Nanobody design against a Bosea DUF736 protein

The target was a DUF736 domain-containing protein from an unclassified Bosea, possibly a single domain of it.

Target sequence: MAVIGEFKSNGNGIVGNVRTLSVRFQARLHPIERVSRDAPDFRVTGNGAEVGAGWNAVSGDGEPYISLKLDDPSFNAPITAALWPGETEGDYTLIWNRPKREA

Starting nanobody, numbered sequentially along the chain: EVQLVESGGGLVQAGGSLRLSCAASGFTVSKNFMYWYRQAPGKEREWVAAIYLMNDTYYADSVKGRFTISRDNSKNTVYLQMNSLKPEDTAVYYCNVHRTLSPGYVEDYWGQGTQVTVSS

In silico complex, binder last:
């Protein structure tokens, strides 16, 4: 698991940074109306360009978070990560986990 | 069983106020993403307001500054305070919870709705 960003709510969206060894950009989650049951709840821009989407999600333990999928031609691989509520209201932490292989 | 029950609708004069309630059971309001939608006759259902984690609130432009979404965790209830009502706000108002459990698997629940009628 790795912390790859910090985000804050500002009343018009959730804004922060994504930082890995090879990827650094400012990102904004824009709330959007879902177009279908499986459609995203957020559109994500990075430095003004569309880089992905987000979904309001609940973990297996019943804890709420925002699931992000980010991809861009400059990335070595797509980034899938979870945006968790922090201790302070309005603060979020972006956490990446290496996917497990299925047995 | 998940249930959402809206109440507080009625007939009100333009410029007036109403407070809608959405009583929830079968899940915890504070750990979920809660929404208000509305549907006027002959029109598509439209989003009105949302309250997300950590009391993040969002509003449709048409209601921003006039409507306030809130929640009372001790009553497991979400509210929509509607001020400065206009005839254009006339609609059935619905409470909604929507959440992703895994890729391709979502839960989406709606209340029965409560009628709001704003006369001029």

All structures and binding effects here were computed, and only experiments could confirm them.

The first trial was F33D in the binder's CDR1, where the phenylalanine lay against target N56, A57 and P64. The variant ranked far lower than the starting design, which remained the parent. No reliable binding pose emerged. A short, charged aspartate probably could not replace a broad nonpolar ring on this strand surface.

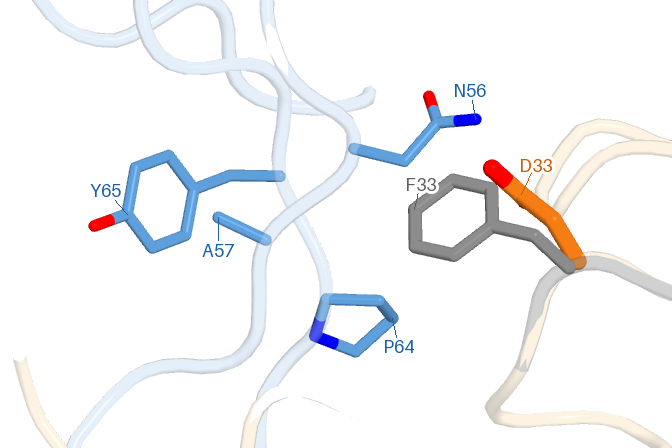
F33D overlaid on the parent's pose near target N56, A57, P64 and Y65, with the old side chain gray, the new one orange and target residues blue. These views use one predicted model apiece and draw its polar contacts as dashes; the text follows the consensus of the predictions, so the two can differ.

V106W changed a CDR3 valine that rested on target R37 and hydrogen-bonded to it through its backbone. It underperformed badly in silico, and the complex could not be modelled with confidence. The indole may have been too bulky to let the backbone approach this target loop.

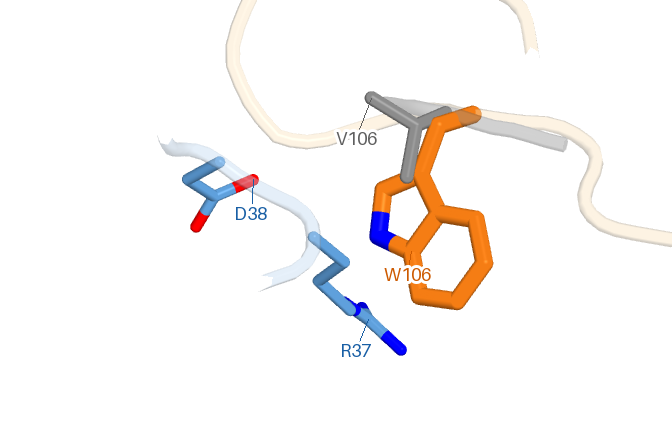
V106W beside target R37 and D38.

F33Q+Y52Q+G104H altered all three CDRs. Binder F33 touched target N56, A57 and P64, binder Y52 lay on target F42, and binder G104 only grazed target D38. The combination was predicted to destabilize the complex severely, leaving its geometry uncertain. Replacing two aromatic rings with polar amides was a plausible cause, although the histidine could also have contributed.

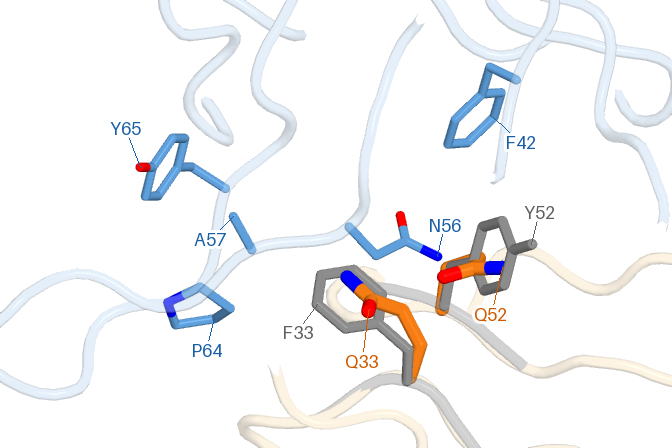
F33Q and Y52Q overlaid on the parent's pose, with target F42, N56, A57, P64 and Y65.

The next trial was D56Q+Y58F+T100S. In CDR2, D56 hydrogen-bonded to target S9 and Y92, and Y58 covered target G11 and P31. In CDR3, T100 paired its backbone with target N56 and V58 and touched target A57. The variant ranked far below the parent and had no dependable pose. It removed a charge, a hydroxyl and a strand-favoring branched side chain at once, so the cause could not be singled out.

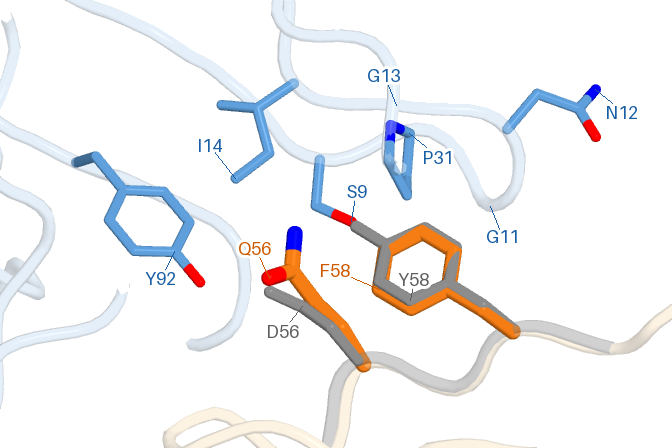
D56Q and Y58F overlaid on the parent's pose, with target S9, G11, P31 and Y92.

L53Y replaced a CDR2 leucine that sat against target P64 and P85. A large destabilization was predicted, with no convincing placement of the nanobody. The space by these prolines probably suited a compact aliphatic group better than a long, rigid ring.

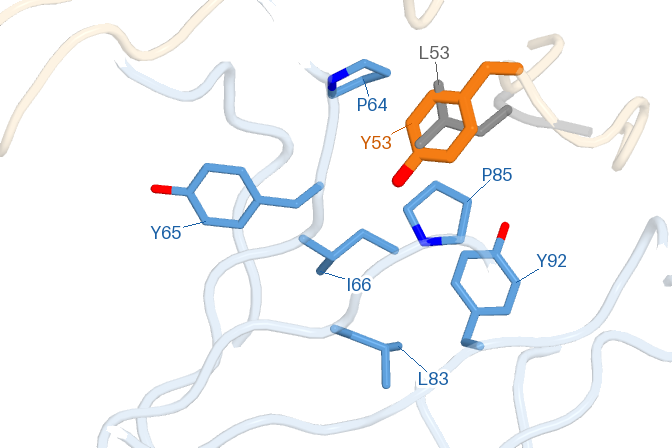
L53Y among target P64, Y65, P85 and Y92.

D56E lengthened the binder's acidic side chain that hydrogen-bonded to target S9 and Y92. It ranked about level with the parent and was not kept. The glutamate touched both residues but bonded only to Y92. Elsewhere, binder H98 gained a hydrogen bond to target D41 and lost one to the backbone of target R37. Gains and losses appeared to cancel.

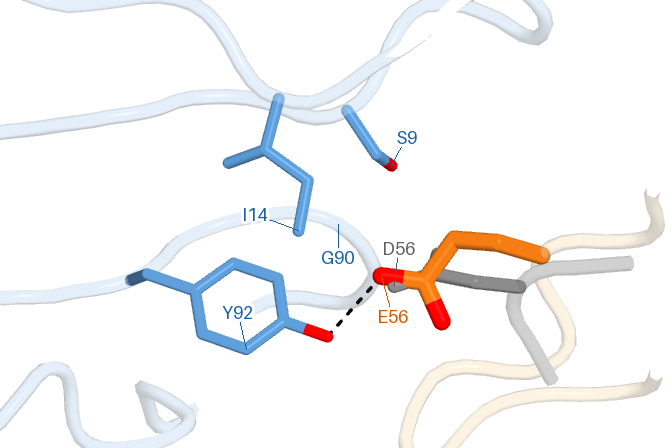
D56E with target S9, I14, G90 and Y92.

Y58R was made at the binder tyrosine covering target G11 and P31. This variant heavily underperformed the parent in silico and gave no trustworthy pose. Glycine and proline offer a flat ring somewhere to lie, but their side chains probably had little to offer a flexible, charged arginine.

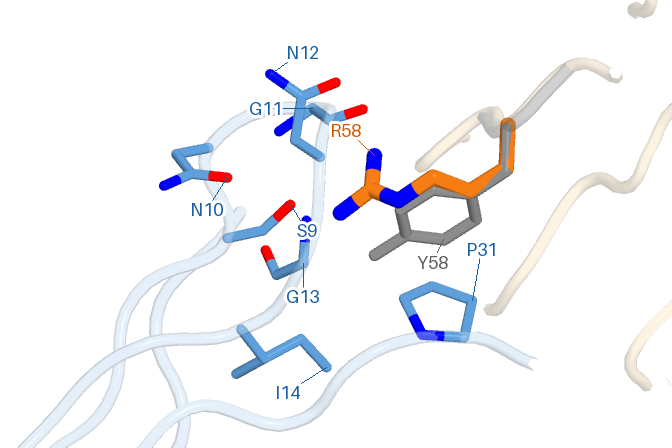
Y58R overlaid on the parent's pose, near target G11, N12, G13 and P31.

In Y52F+H98R+V106S, the affected binder residues were Y52 on target F42, H98 hydrogen-bonded to target R34 and the backbone of target R37, and V106 against that same R37. The set ranked much lower, and its binding mode was unresolved. An arginine placed near two target arginines may have been repelled, and serine offered less nonpolar surface than valine, but the trial did not separate these effects.

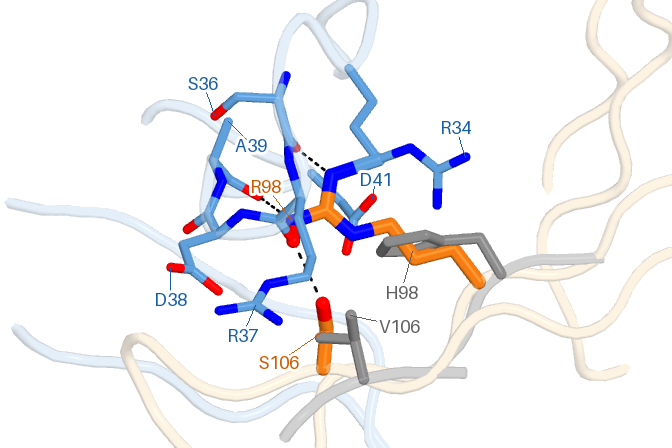
H98R and V106S with target R34, R37, D38 and D41.

Y52F+L53I+Y58F stayed within CDR2, where Y52 met target F42, L53 met target P64 and P85, and Y58 met target G11 and P31. The combination was predicted to stabilize the complex greatly and became the parent. Binder F52 stayed on target F42, I53 added target Y92, and F58 extended to target N12 and G13. Shedding the hydroxyls and moving the leucine's branch point may have allowed a closer nonpolar fit, though no mutation could be credited alone. Both phenylalanines had appeared in poorly ranked combinations, which showed how accompanying mutations can obscure an acceptable one.

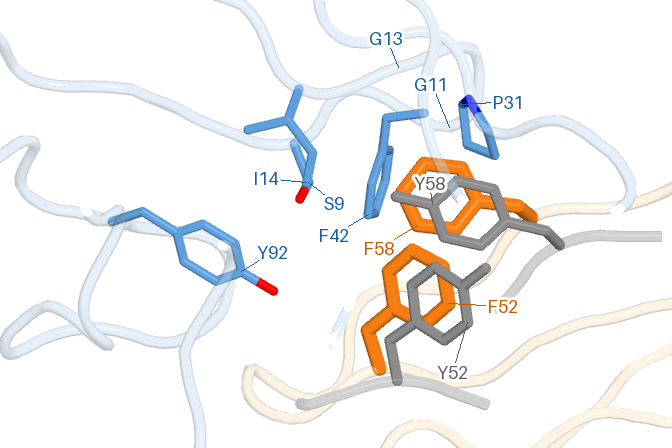
Y52F and Y58F with target G11, G13, P31 and F42.

V106I added a carbon to the binder valine resting on target R37. It ranked lower than the new parent and was dropped. The isoleucine made a backbone hydrogen bond to target R37 and also touched target D38, while binder F33 lost target Y65 and framework Y37 lost target E33. The local contacts did not explain the decline, but a small shift across the interface might have.

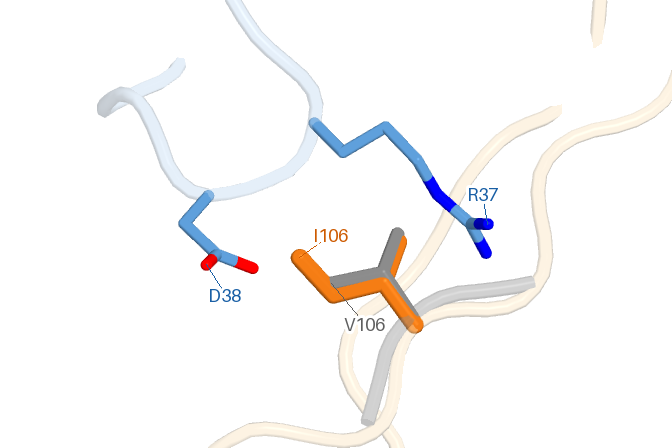
V106I beside target R37 and D38.

M54A shortened a CDR2 methionine that touched target P85, E89, G90 and Y92 and shared a backbone hydrogen bond with G90. The alanine outperformed the parent in silico and was carried forward. It gave up target P85 and E89 but kept the backbone bond and the contacts with G90 and Y92. Binder I53 now reached target Y65, and binder D56 reached target G90. A small side chain probably let CDR2 settle closer to the target loop.

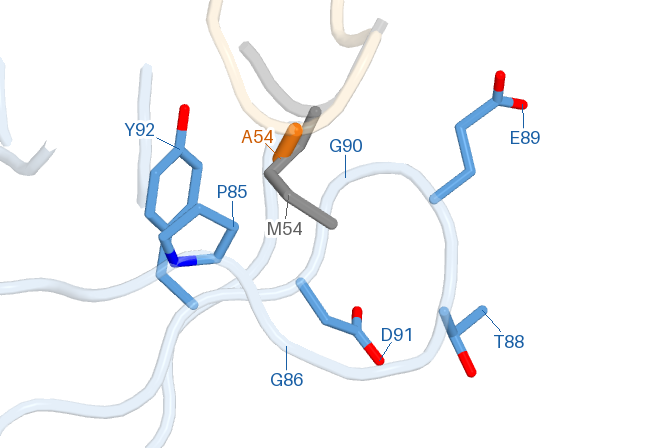
M54A with target P85, E89, G90 and Y92.

T57K changed a CDR2 threonine that was only in marginal contact with target G11. The variant ranked higher and became the parent. The lysine was just as peripheral, although binder F33 picked up target Y65 and the backbone of binder H98 bonded to target N56. Any benefit was presumably indirect, since the lysine's own contacts did not account for it.

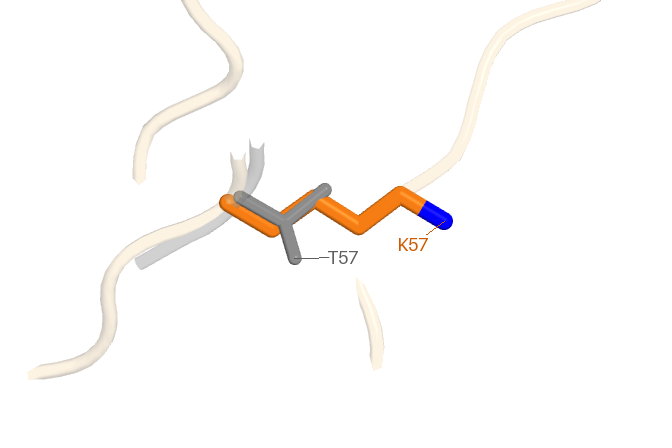
T57K, with no target residue close enough to be drawn.

A54L enlarged the binder alanine that touched target G90 and Y92 and bonded to the G90 backbone. It was predicted to destabilize the complex substantially. The leucine added contacts with target P85 and D91, but the backbone bond disappeared, as did the contact between binder F33 and target Y65. Its branched side chain may have held the loops apart in a way the more flexible methionine had not.

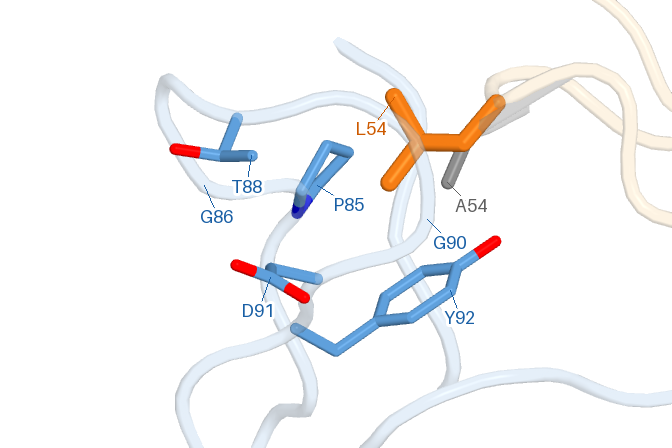
A54L with target P85, G90, D91 and Y92.

I53Y+N55Y+V106Y introduced three tyrosines. Binder I53 had nestled among target P64, Y65, P85 and Y92, N55 had hydrogen-bonded to target E89, and V106 had contacted target R37 and D38. The design fell far down the ranking, with no credible pose. Crowding was a likely reason, since large aromatics at binder positions 53 and 106 had each fared badly alone. The effect of N55Y remained unknown.

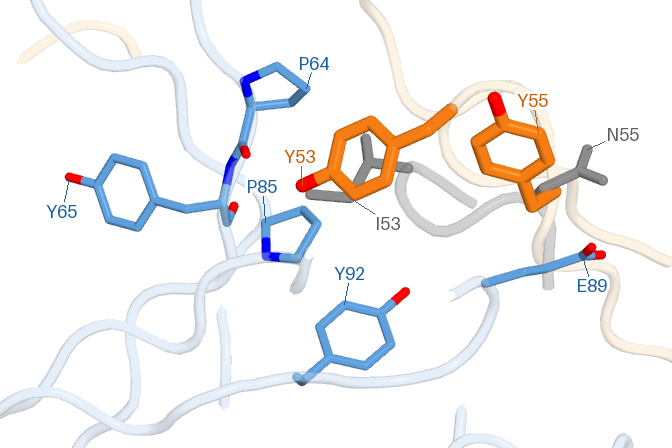
I53Y and N55Y with target P64, Y65, P85, E89 and Y92.

D108P replaced the CDR3 aspartate that formed a salt bridge with target R34. In silico it underperformed by a wide margin, and the nanobody could not be placed reliably. Proline removes the negative charge and also restricts the backbone, so either lost charge pairing or a distorted CDR3 could have been responsible.

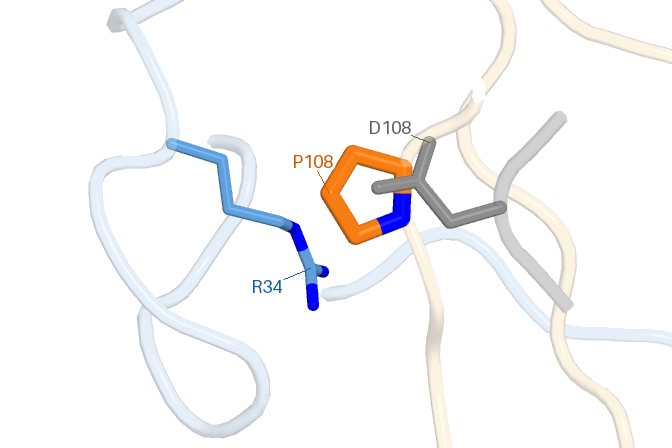
D108P beside target R34.

A54Y returned to the binder alanine lying against target G90 and Y92. The variant ranked far lower than the parent. The tyrosine reached target S9, P85 and E89 as well, yet it lost the backbone bond to G90, as leucine had. Framework Y37 and W47 also lost their hold on target E33. Close backbone approach seemed to matter more here than extra side-chain contact.

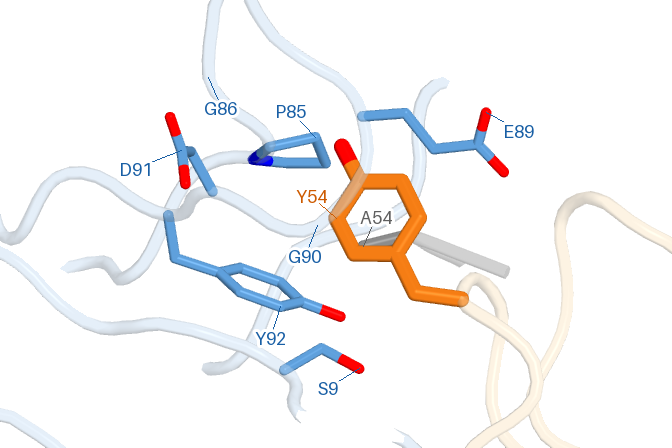
A54Y with target S9, P85, E89, G90 and Y92.

I53G removed the binder side chain lodged among target P64, Y65, P85 and Y92. The predicted destabilization was large, and no well-defined complex was obtained. Glycine probably left this nonpolar hollow empty and loosened CDR2. Together with the tyrosine result, this pointed to a need for intermediate size.

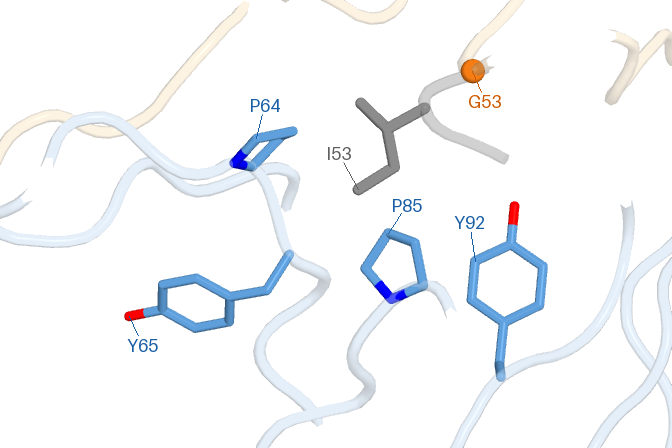
I53G with target P64, Y65, P85 and Y92.

F52G+I53L+D56S changed binder F52, which lay on target P31 and F42, I53 in its hollow by target P64 and P85, and D56, bonded to target S9 and Y92. It greatly underperformed the parent in silico. The leucine kept the isoleucine's partners and the serine kept the hydrogen bonds, though with less packing, whereas G52 made no consistent contact. Loss of the ring was the likeliest cause, but it was not tested alone.

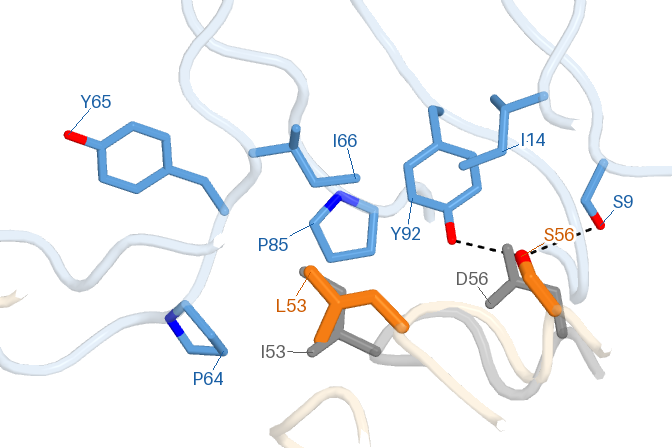
I53L and D56S with target S9, P64, Y65, P85 and Y92.

Y35G removed the CDR1 tyrosine that hydrogen-bonded to target N56. It ranked well below the parent, and the pose became unreliable. Besides losing that bond, glycine may have opened a cavity and weakened the nanobody strand supporting this part of the interface.

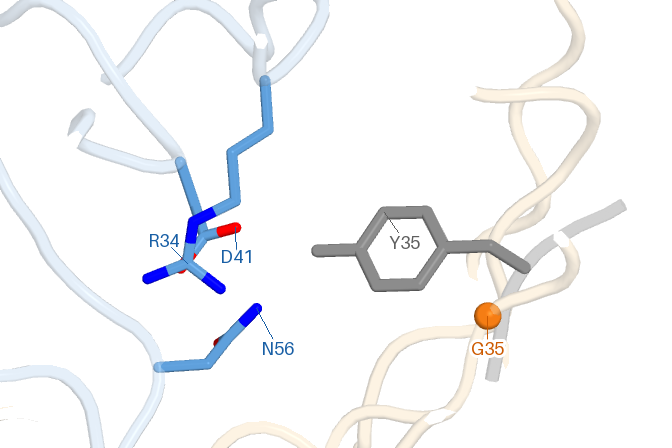
Y35G with target R34, D41 and N56.

The best design overall was the parent established by T57K. It carried Y52F+L53I+M54A+T57K+Y58F, all in CDR2, and ranked far higher than the starting nanobody, with a confidently predicted interface.

Final sequence: EVQLVESGGGLVQAGGSLRLSCAASGFTVSKNFMYWYRQAPGKEREWVAAIFIANDKFYADSVKGRFTISRDNSKNTVYLQMNSLKPEDTAVYYCNVHRTLSPGYVEDYWGQGTQVTVSS

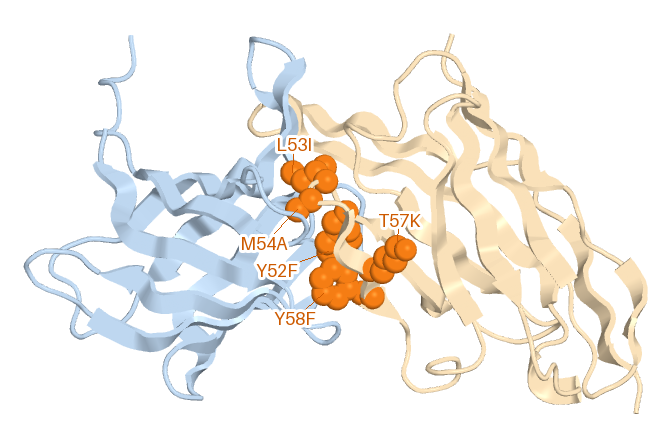
The final complex, with the target pale blue, the binder pale orange and side chains that differ from the start as orange spheres.

For this target, the predictions favored a closely fitted, largely nonpolar CDR2. That meant phenylalanine at binder 52 against target P31 and F42, phenylalanine at 58 over the target's G11 loop, and a medium aliphatic residue at 53 among target P64, Y65, P85 and Y92. Alanine at binder 54 preserved the backbone bond to target G90. Either acidic residue served at 56, facing target S9 and Y92, and lysine at 57 was favored without an evident partner.

Outside CDR2, the models favored keeping aromatic F33 and Y35 against target N56, a compact V106 by target R37, and D108 paired with target R34. The best design also retained the backbone pairing of binder T100 with target N56 and V58, the hydrogen bonds of H98, and the K31 salt bridge to target E63, though these were not probed individually. The mutations to avoid were large aromatics at binder 53, 54 or 106, leucine at 54, glycine at 35 or 53, aspartate at 33, arginine at 58 and proline at 108. Added contacts were not favored when they cost the close backbone fit.